Target, a DUF1877 family protein from Actinomycetes: MSINGNWLRVTPAELARAKDDLDWAEEFVQAAVAAEDERLCGTDKAWQAFEFLLERRGFDIEIAYGAESFVETPDLDPDDEEFVEPEVDWGYGPPRYLTPEQVATAATELAGLTEDDLIRGVDPAELTRAQIYPDVWDRPDELRWVTHHLPYVQDYFAAAAKDGDAIICWLD

Starting binder, a nanobody: EVQLVESGGGLVQPGRSLTLSCAASGFLRSFKKVGWYRQAPGKQRELVAAIIDGRTSYADSVKGRFTISRDNAKNSIYLQMNSLRPEDTALYYCAASNFIYGEQYWGQGTQVTVSS

In silico complex, binder last:
Amino acid sequence: MSINGNWLRVTPAELARAKDDLDWAEEFVQAAVAAEDERLCGTDKAWQAFEFLLERRGFDIEIAYGAESFVETPDLDPDDEEFVEPEVDWGYGPPRYLTPEQVATAATELAGLTEDDLIRGVDPAELTRAQIYPDVWDRPDELRWVTHHLPYVQDYFAAAAKDGDAIICWLD
Amino acid sequence: EVQLVESGGGLVQPGRSLTLSCAASGFLRSFKKVGWYRQAPGKQRELVAAIIDGRTSYADSVKGRFTISRDNAKNSIYLQMNSLRPEDTALYYCAASNFIYGEQYWGQGTQVTVSS
């Protein structure tokens, strides 16, 4: 199964509208995807590994997943034997977002990193034990495949921070 | 395989407190749904408290007495149980779900007994 991490930079006004009307947000994002909008970015299948490596470096903001939820949690039903799935699904779960403040903070913290910083002292078996998607960490050089994204992510977040953008995040 | 291991159960007097802990072997941040279930003898398992996408929810029977929390850096989930009552006696299970895989993981449980 292929699961890709996606970002769309949005203005604060666009974020506010998305929070008010998630159907509009889905159409907005789909139009941007169809147009190959320059505000799109992604980490392909590396999203979870990238998040894992960042956490090891002390990042608190979940930039790959999105730190904030658009959807309200359903009421708890004690009779449910498993957790209830959200009704909103943009592929592999509901969308999430990063506020402009979170984007600015993340941009600053990312700017201080090198690709070597991300993997220094990392044993790939750690990712396997943590069941990090995709299950490829027994192959040589897979950590470099992940860190290859860093310069593009740094540029993307820096540009977003400069413009005061938020970011909509989703997996598909 | 993701493993969840509960601890902190025991025998306590009514009105006292316990903190349950759940250690996860996986990357806890990827589990957007975590919670505690309990099963009393002769009863069905019931959901007690959950954190779903960062929002907490509680069963009516424990509201105001129990608090769920998580610490992603320590790969741990907690249940603070205050003002314990005999009816809270149960085997308590930690649970986590990663919607990417569509599976819910369970611990082995830790026994809480509230008795004089």

The target site combines an acidic loop from Asp75 to Asp89, which also carries Leu76 and Phe83, with an acidic patch around Glu55 and Glu62. Hydrophobic surface comes from Ile3, Trp47, Phe52, Tyr65, Ile132 and Leu171. Numbering is sequential along each chain and follows no antibody scheme. CDR1 to CDR3 are the binder's variable loops.

All structures and binding effects here are computed rather than measured. Each mutant is built on the running best, initially the starting binder, and compared with it.

## Gln104 to Lys

Is swapping CDR3 Gln104 to Lys likely to strengthen binding?

Prediction: No, it is probably neutral. Glutamine rests against target Glu82 and Phe83 and hydrogen bonds to the Phe83 backbone. Lysine keeps only the Phe83 packing and finds no salt bridge, despite its acidic surroundings. Gln104 stays.

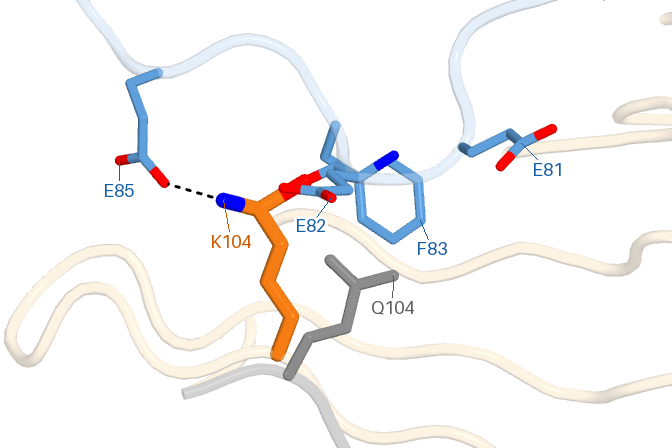
Gln104 (gray) to Lys (orange), with target Glu81, Glu82, Phe83 and Glu85 in blue. These views use one predicted model apiece and draw its polar contacts as dashes; the text counts only contacts that most of the models share.

## Asp53 to Ser, Tyr101 to Val

How do Asp53 to Ser and Tyr101 to Val affect recognition of the target?

Prediction: Recognition suffers greatly, and both swaps are dropped. Asp53 in CDR2 forms a salt bridge with target Arg96, while Tyr101 in CDR3 grazes target Gln131 and Tyr133. Losing the charge pair may matter, but the mutant cannot be placed reliably and neither swap is tested alone.

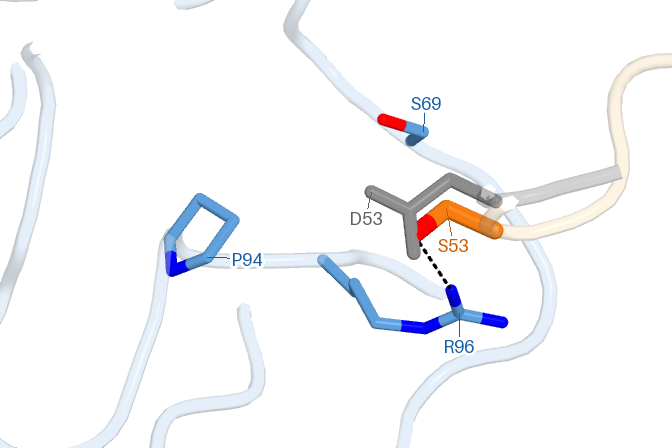
Asp53 to Ser, with target Ser69, Pro94 and Arg96.

## Phe27 to Ile, Ser30 to Leu

If we introduce Phe27 to Ile and Ser30 to Leu, should the binder improve?

Prediction: No, expect a steep decline. In CDR1, Phe27 lies against target Gln48, Glu51, Phe52, Glu55 and Ile132, and Ser30 meets target Tyr65. Altered packing or crowding by leucine could be responsible, but the mutant's pose is too uncertain to tell. Neither swap is kept.

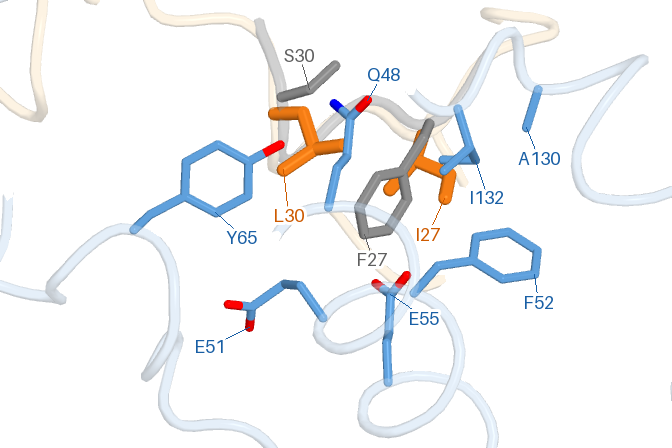
Phe27 to Ile and Ser30 to Leu, overlaid on the earlier pose, with target Phe52, Tyr65 and Ile132.

## Gly102 to Lys

Is Gly102 to Lys likely to tighten binding?

Prediction: Yes, likely. This CDR3 glycine has no lasting target contact, whereas lysine forms a salt bridge with target Asp89. A long, positive side chain plausibly helps by reaching the acidic loop. This mutant becomes the running best.

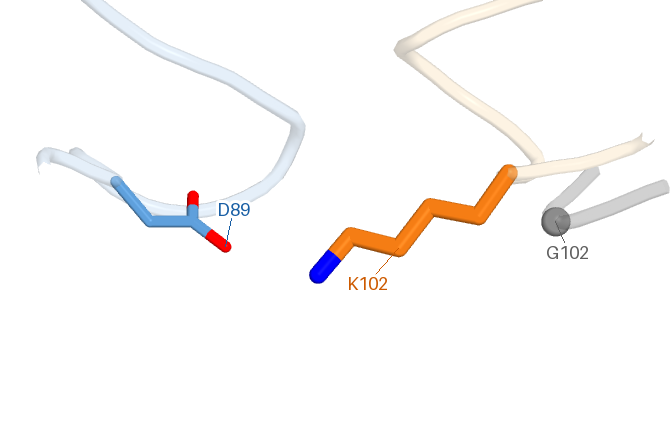
Gly102 to Lys, with target Asp89.

## Gly35 to Arg, Phe99 to Gln

What do Gly35 to Arg and Phe99 to Gln do to recognition?

Prediction: It looks essentially the same. Gly35 in CDR1 skims target Phe83, and arginine finds no steady partner. In CDR3, Phe99 only brushes target Glu85, while glutamine touches target Gly93 and hydrogen bonds to Arg96 and the Tyr92 backbone. Losses elsewhere, including binder Lys33's salt bridge to target Glu85, may offset those gains. The running best stands.

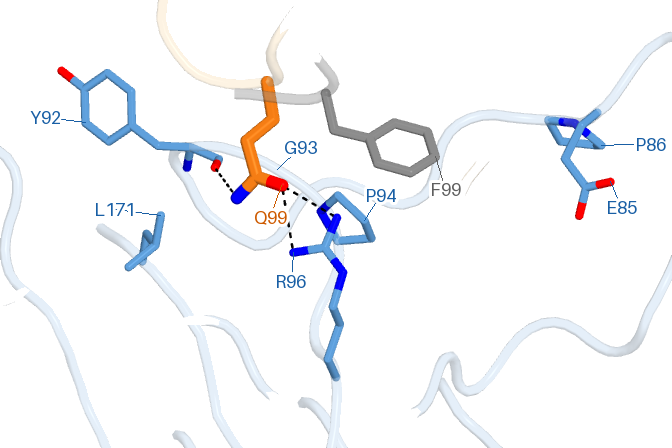
Phe99 to Gln, with target Glu85, Tyr92, Gly93 and Arg96.

## Ser30 to Ala, Arg55 to Leu

Should we expect an improvement from Ser30 to Ala with Arg55 to Leu?

Prediction: No, expect a decline. Arg55 in CDR2 pairs with target Asp75 and hydrogen bonds to the Thr73 backbone. Leucine can do neither, and simply leans on target Glu72 and Thr73. Ala30 loses only a faint touch on target Tyr65, so the missing charge seems the likelier cause. Both swaps are dropped.

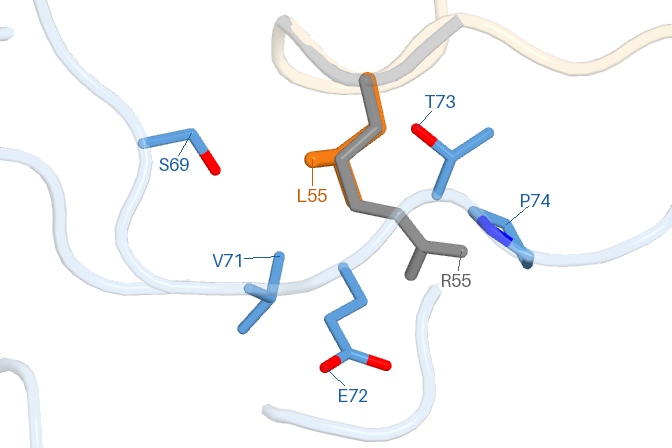
Arg55 to Leu, with the old binder overlaid on the new pose beside target Glu72 and Thr73.

## Gly26 to Tyr, Tyr101 to Phe

Are Gly26 to Tyr and Tyr101 to Phe likely to strengthen binding?

Prediction: Yes, likely. Gly26 in CDR1 hardly reaches the target, but tyrosine packs against target Gln131 and hydrogen bonds to it. Phe101 keeps target Met1 and Ile3 and adds Trp47 and Tyr133, a largely hydrophobic patch that may suit a ring without a hydroxyl. Either swap could supply the gain, and both join the running best.

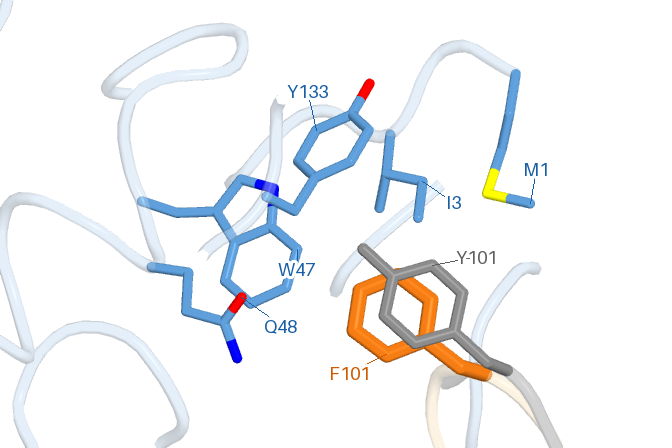
Tyr101 to Phe, with target Met1, Ile3, Trp47 and Tyr133.

## Arg55 to Asn

How does recognition respond to Arg55 to Asn?

Prediction: It suffers. The short, neutral asparagine loses both the salt bridge to target Asp75 and the hydrogen bond to the Thr73 backbone. Together with the leucine mutant, this suggests that reach and positive charge matter here. Arg55 stays.

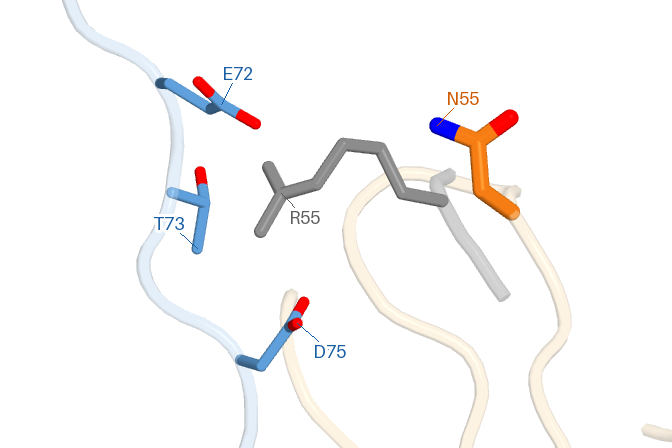
Arg55 to Asn, with target Glu72, Thr73 and Asp75.

## Phe27 to Arg, Asp53 to Arg

Would Phe27 to Arg with Asp53 to Arg improve the binder?

Prediction: No, expect a large decline. No dependable pose emerges, so explanations are tentative. Arg53 could repel target Arg96, the aspartate's partner, and Arg27 brings charge where the ring meets target Phe52 and Ile132. Neither is kept.

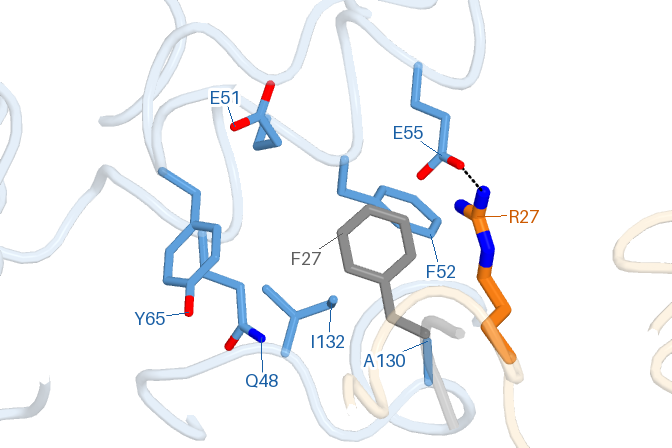
Phe27 to Arg, with target Glu51, Phe52, Glu55 and Ile132.

## Phe27 to Leu, Lys33 to Val

Is binding likely to strengthen with Phe27 to Leu and Lys33 to Val?

Prediction: Yes, likely. Leu27 gives up the ring's contacts, but neighbouring binder Leu28 takes over target Phe52 and Ile132. Val33 keeps target Leu76 while shedding lysine's contacts with Thr73 and Pro74. CDR1 may settle into a better arrangement, though the contacts alone do not explain the gain. Both swaps are carried forward.

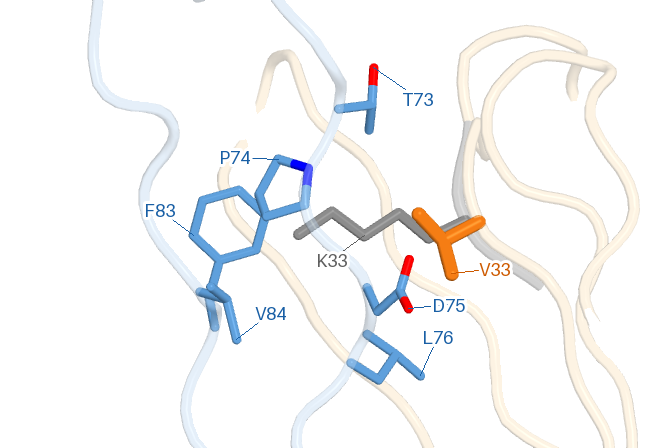
Lys33 to Val, with target Thr73, Pro74 and Leu76.

## Arg29 to Trp, Ile100 to Met

What happens to recognition with Arg29 to Trp and Ile100 to Met?

Prediction: It suffers badly. Arg29 in CDR1 forms salt bridges with target Glu55 and Asp60. Tryptophan lies against target Phe52, Glu55 and Tyr65 but offers the acids no charge. In CDR3, Met100 retains target Tyr65 and Leu171 but loses Trp47. Either loss could matter, and both swaps are dropped.

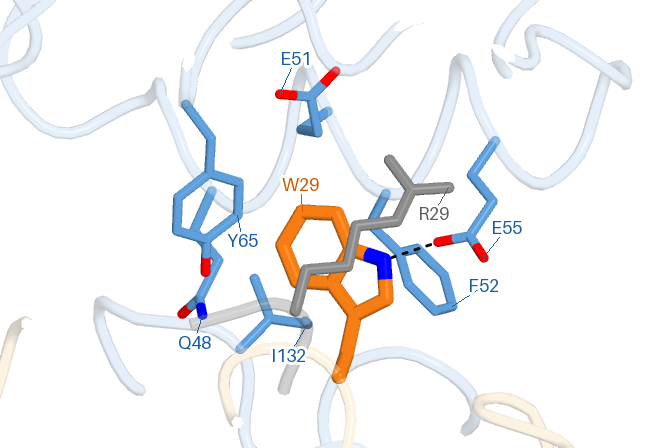
Arg29 to Trp, with the old binder overlaid on the new pose beside target Phe52, Glu55 and Tyr65.

## Asp53 to Glu, Phe99 to Leu

If we make Asp53 to Glu and Phe99 to Leu, should the binder improve?

Prediction: No, expect a decline. Glu53 preserves the bonds to target Thr73 and Arg96, while position 99 moves from target Pro94 and Arg96 to Phe83. Binder Lys102 also loses its packing against target Glu85. The cause is unclear, since an earlier mutant tolerates losing the Phe99 ring. The running best stands.

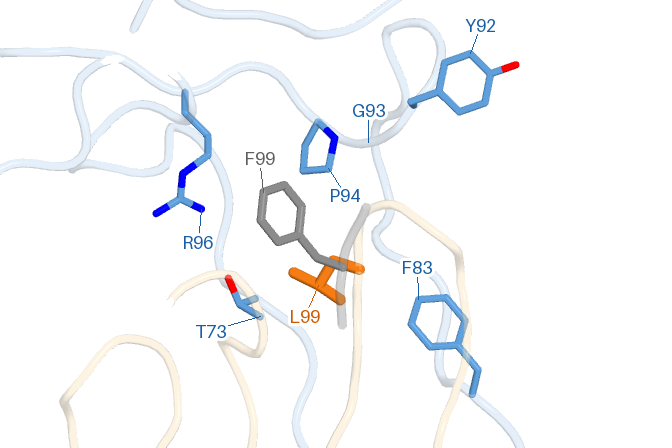
Phe99 to Leu, with target Phe83, Pro94 and Arg96.

## Lys32 to Asn, Ile100 to Val

Are Lys32 to Asn and Ile100 to Val likely to tighten binding?

Prediction: No, they probably weaken it sharply. Asn32 in CDR1 escapes the like charge of target Arg96 but forfeits the salt bridge to Glu62. The smaller Val100 keeps target Trp47 and Leu171 but no longer reaches Tyr65. Both losses may contribute, and neither swap is kept.

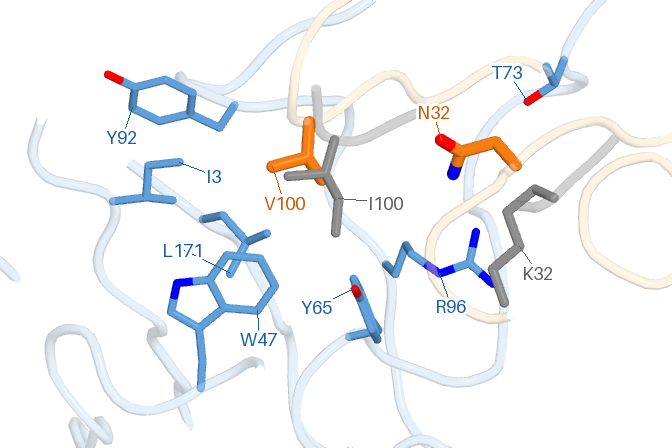
Ile100 to Val and Lys32 to Asn, with target Trp47, Tyr65, Arg96 and Leu171.

## Tyr26 to Gly, Ser97 to Ala

How do Tyr26 to Gly and Ser97 to Ala change recognition?

Prediction: It suffers greatly. Glycine loses tyrosine's packing against target Ala130 and Gln131, along with the hydrogen bond. Position 97 in CDR3 makes only glancing contact either way, which points to the tyrosine without isolating it. Both swaps are dropped.

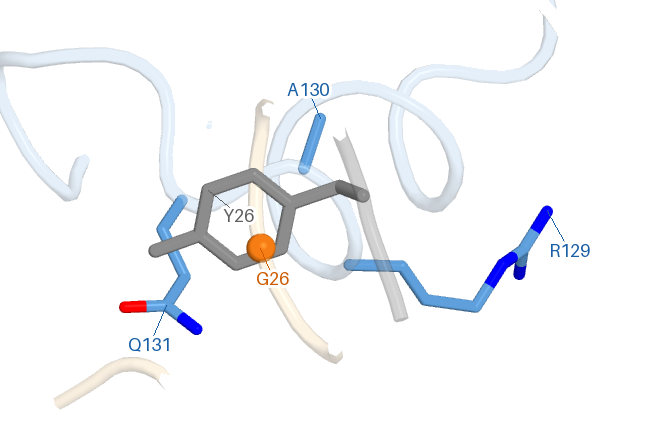
Tyr26 to Gly, with target Arg129, Ala130 and Gln131.

## Tyr26 to Met, Phe101 to Asn

Should Tyr26 to Met with Phe101 to Asn give a better binder?

Prediction: No, expect a steep decline. Methionine keeps target Ala130 but loses Gln131. The small, polar Asn101 loses the ring's contacts with target Ile3 and Trp47. Either change could account for the drop, and neither is kept.

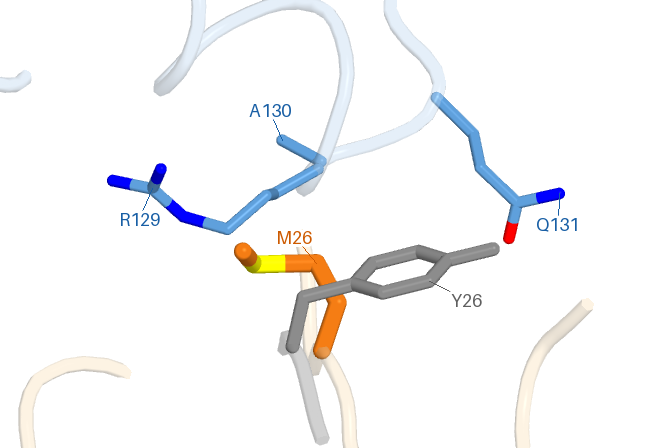
Tyr26 to Met, with target Arg129, Ala130 and Gln131.

## What this target wants

The overall best carries Gly26 to Tyr, Phe27 to Leu, Lys33 to Val, Tyr101 to Phe and Gly102 to Lys. It is predicted to bind far better than the start, with a confidently modelled interface.

Its sequence: EVQLVESGGGLVQPGRSLTLSCAASYLLRSFKVVGWYRQAPGKQRELVAAIIDGRTSYADSVKGRFTISRDNAKNSIYLQMNSLRPEDTALYYCAASNFIFKEQYWGQGTQVTVSS

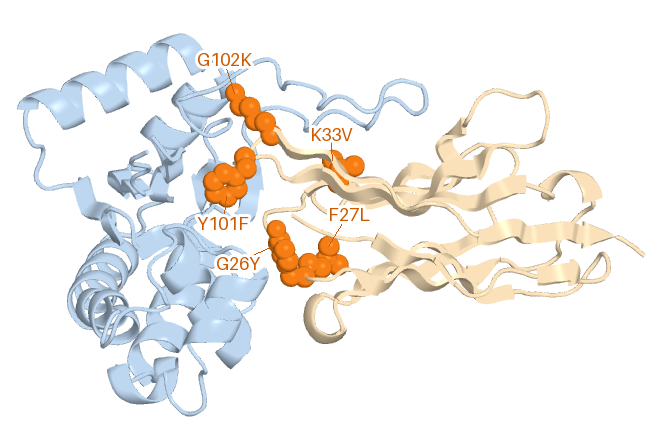
The final complex, with the target pale blue, the binder pale orange and side chains that differ from the start as orange spheres.

The predictions favor long, positive binder side chains that reach target acids: Arg29 to Glu55 and Asp60, Lys32 to Glu62, Arg55 to Asp75, and Lys102 to Glu85 and Asp89. Binder Asp53 supplies the opposite charge for target Arg96. Single swaps support Arg55 and Lys102, while the other preferences rest on paired swaps and contacts.

For packing, they favor binder Tyr26 against target Gln131, and hydrophobic Ile100 and Phe101 around target Trp47. Binder Leu27 and Val33 are favored as a pair, with Leu28 covering target Phe52 and Ile132. The binder's framework residues Tyr37, Arg45 and Trp106, never varied, meet the acidic loop around target Pro78.

The predictions argue against removing the paired charges, putting a positive residue at binder position 53, or giving up the rings at 26 and 101. Added charge without a partner, as at binder position 104, brings no expected gain.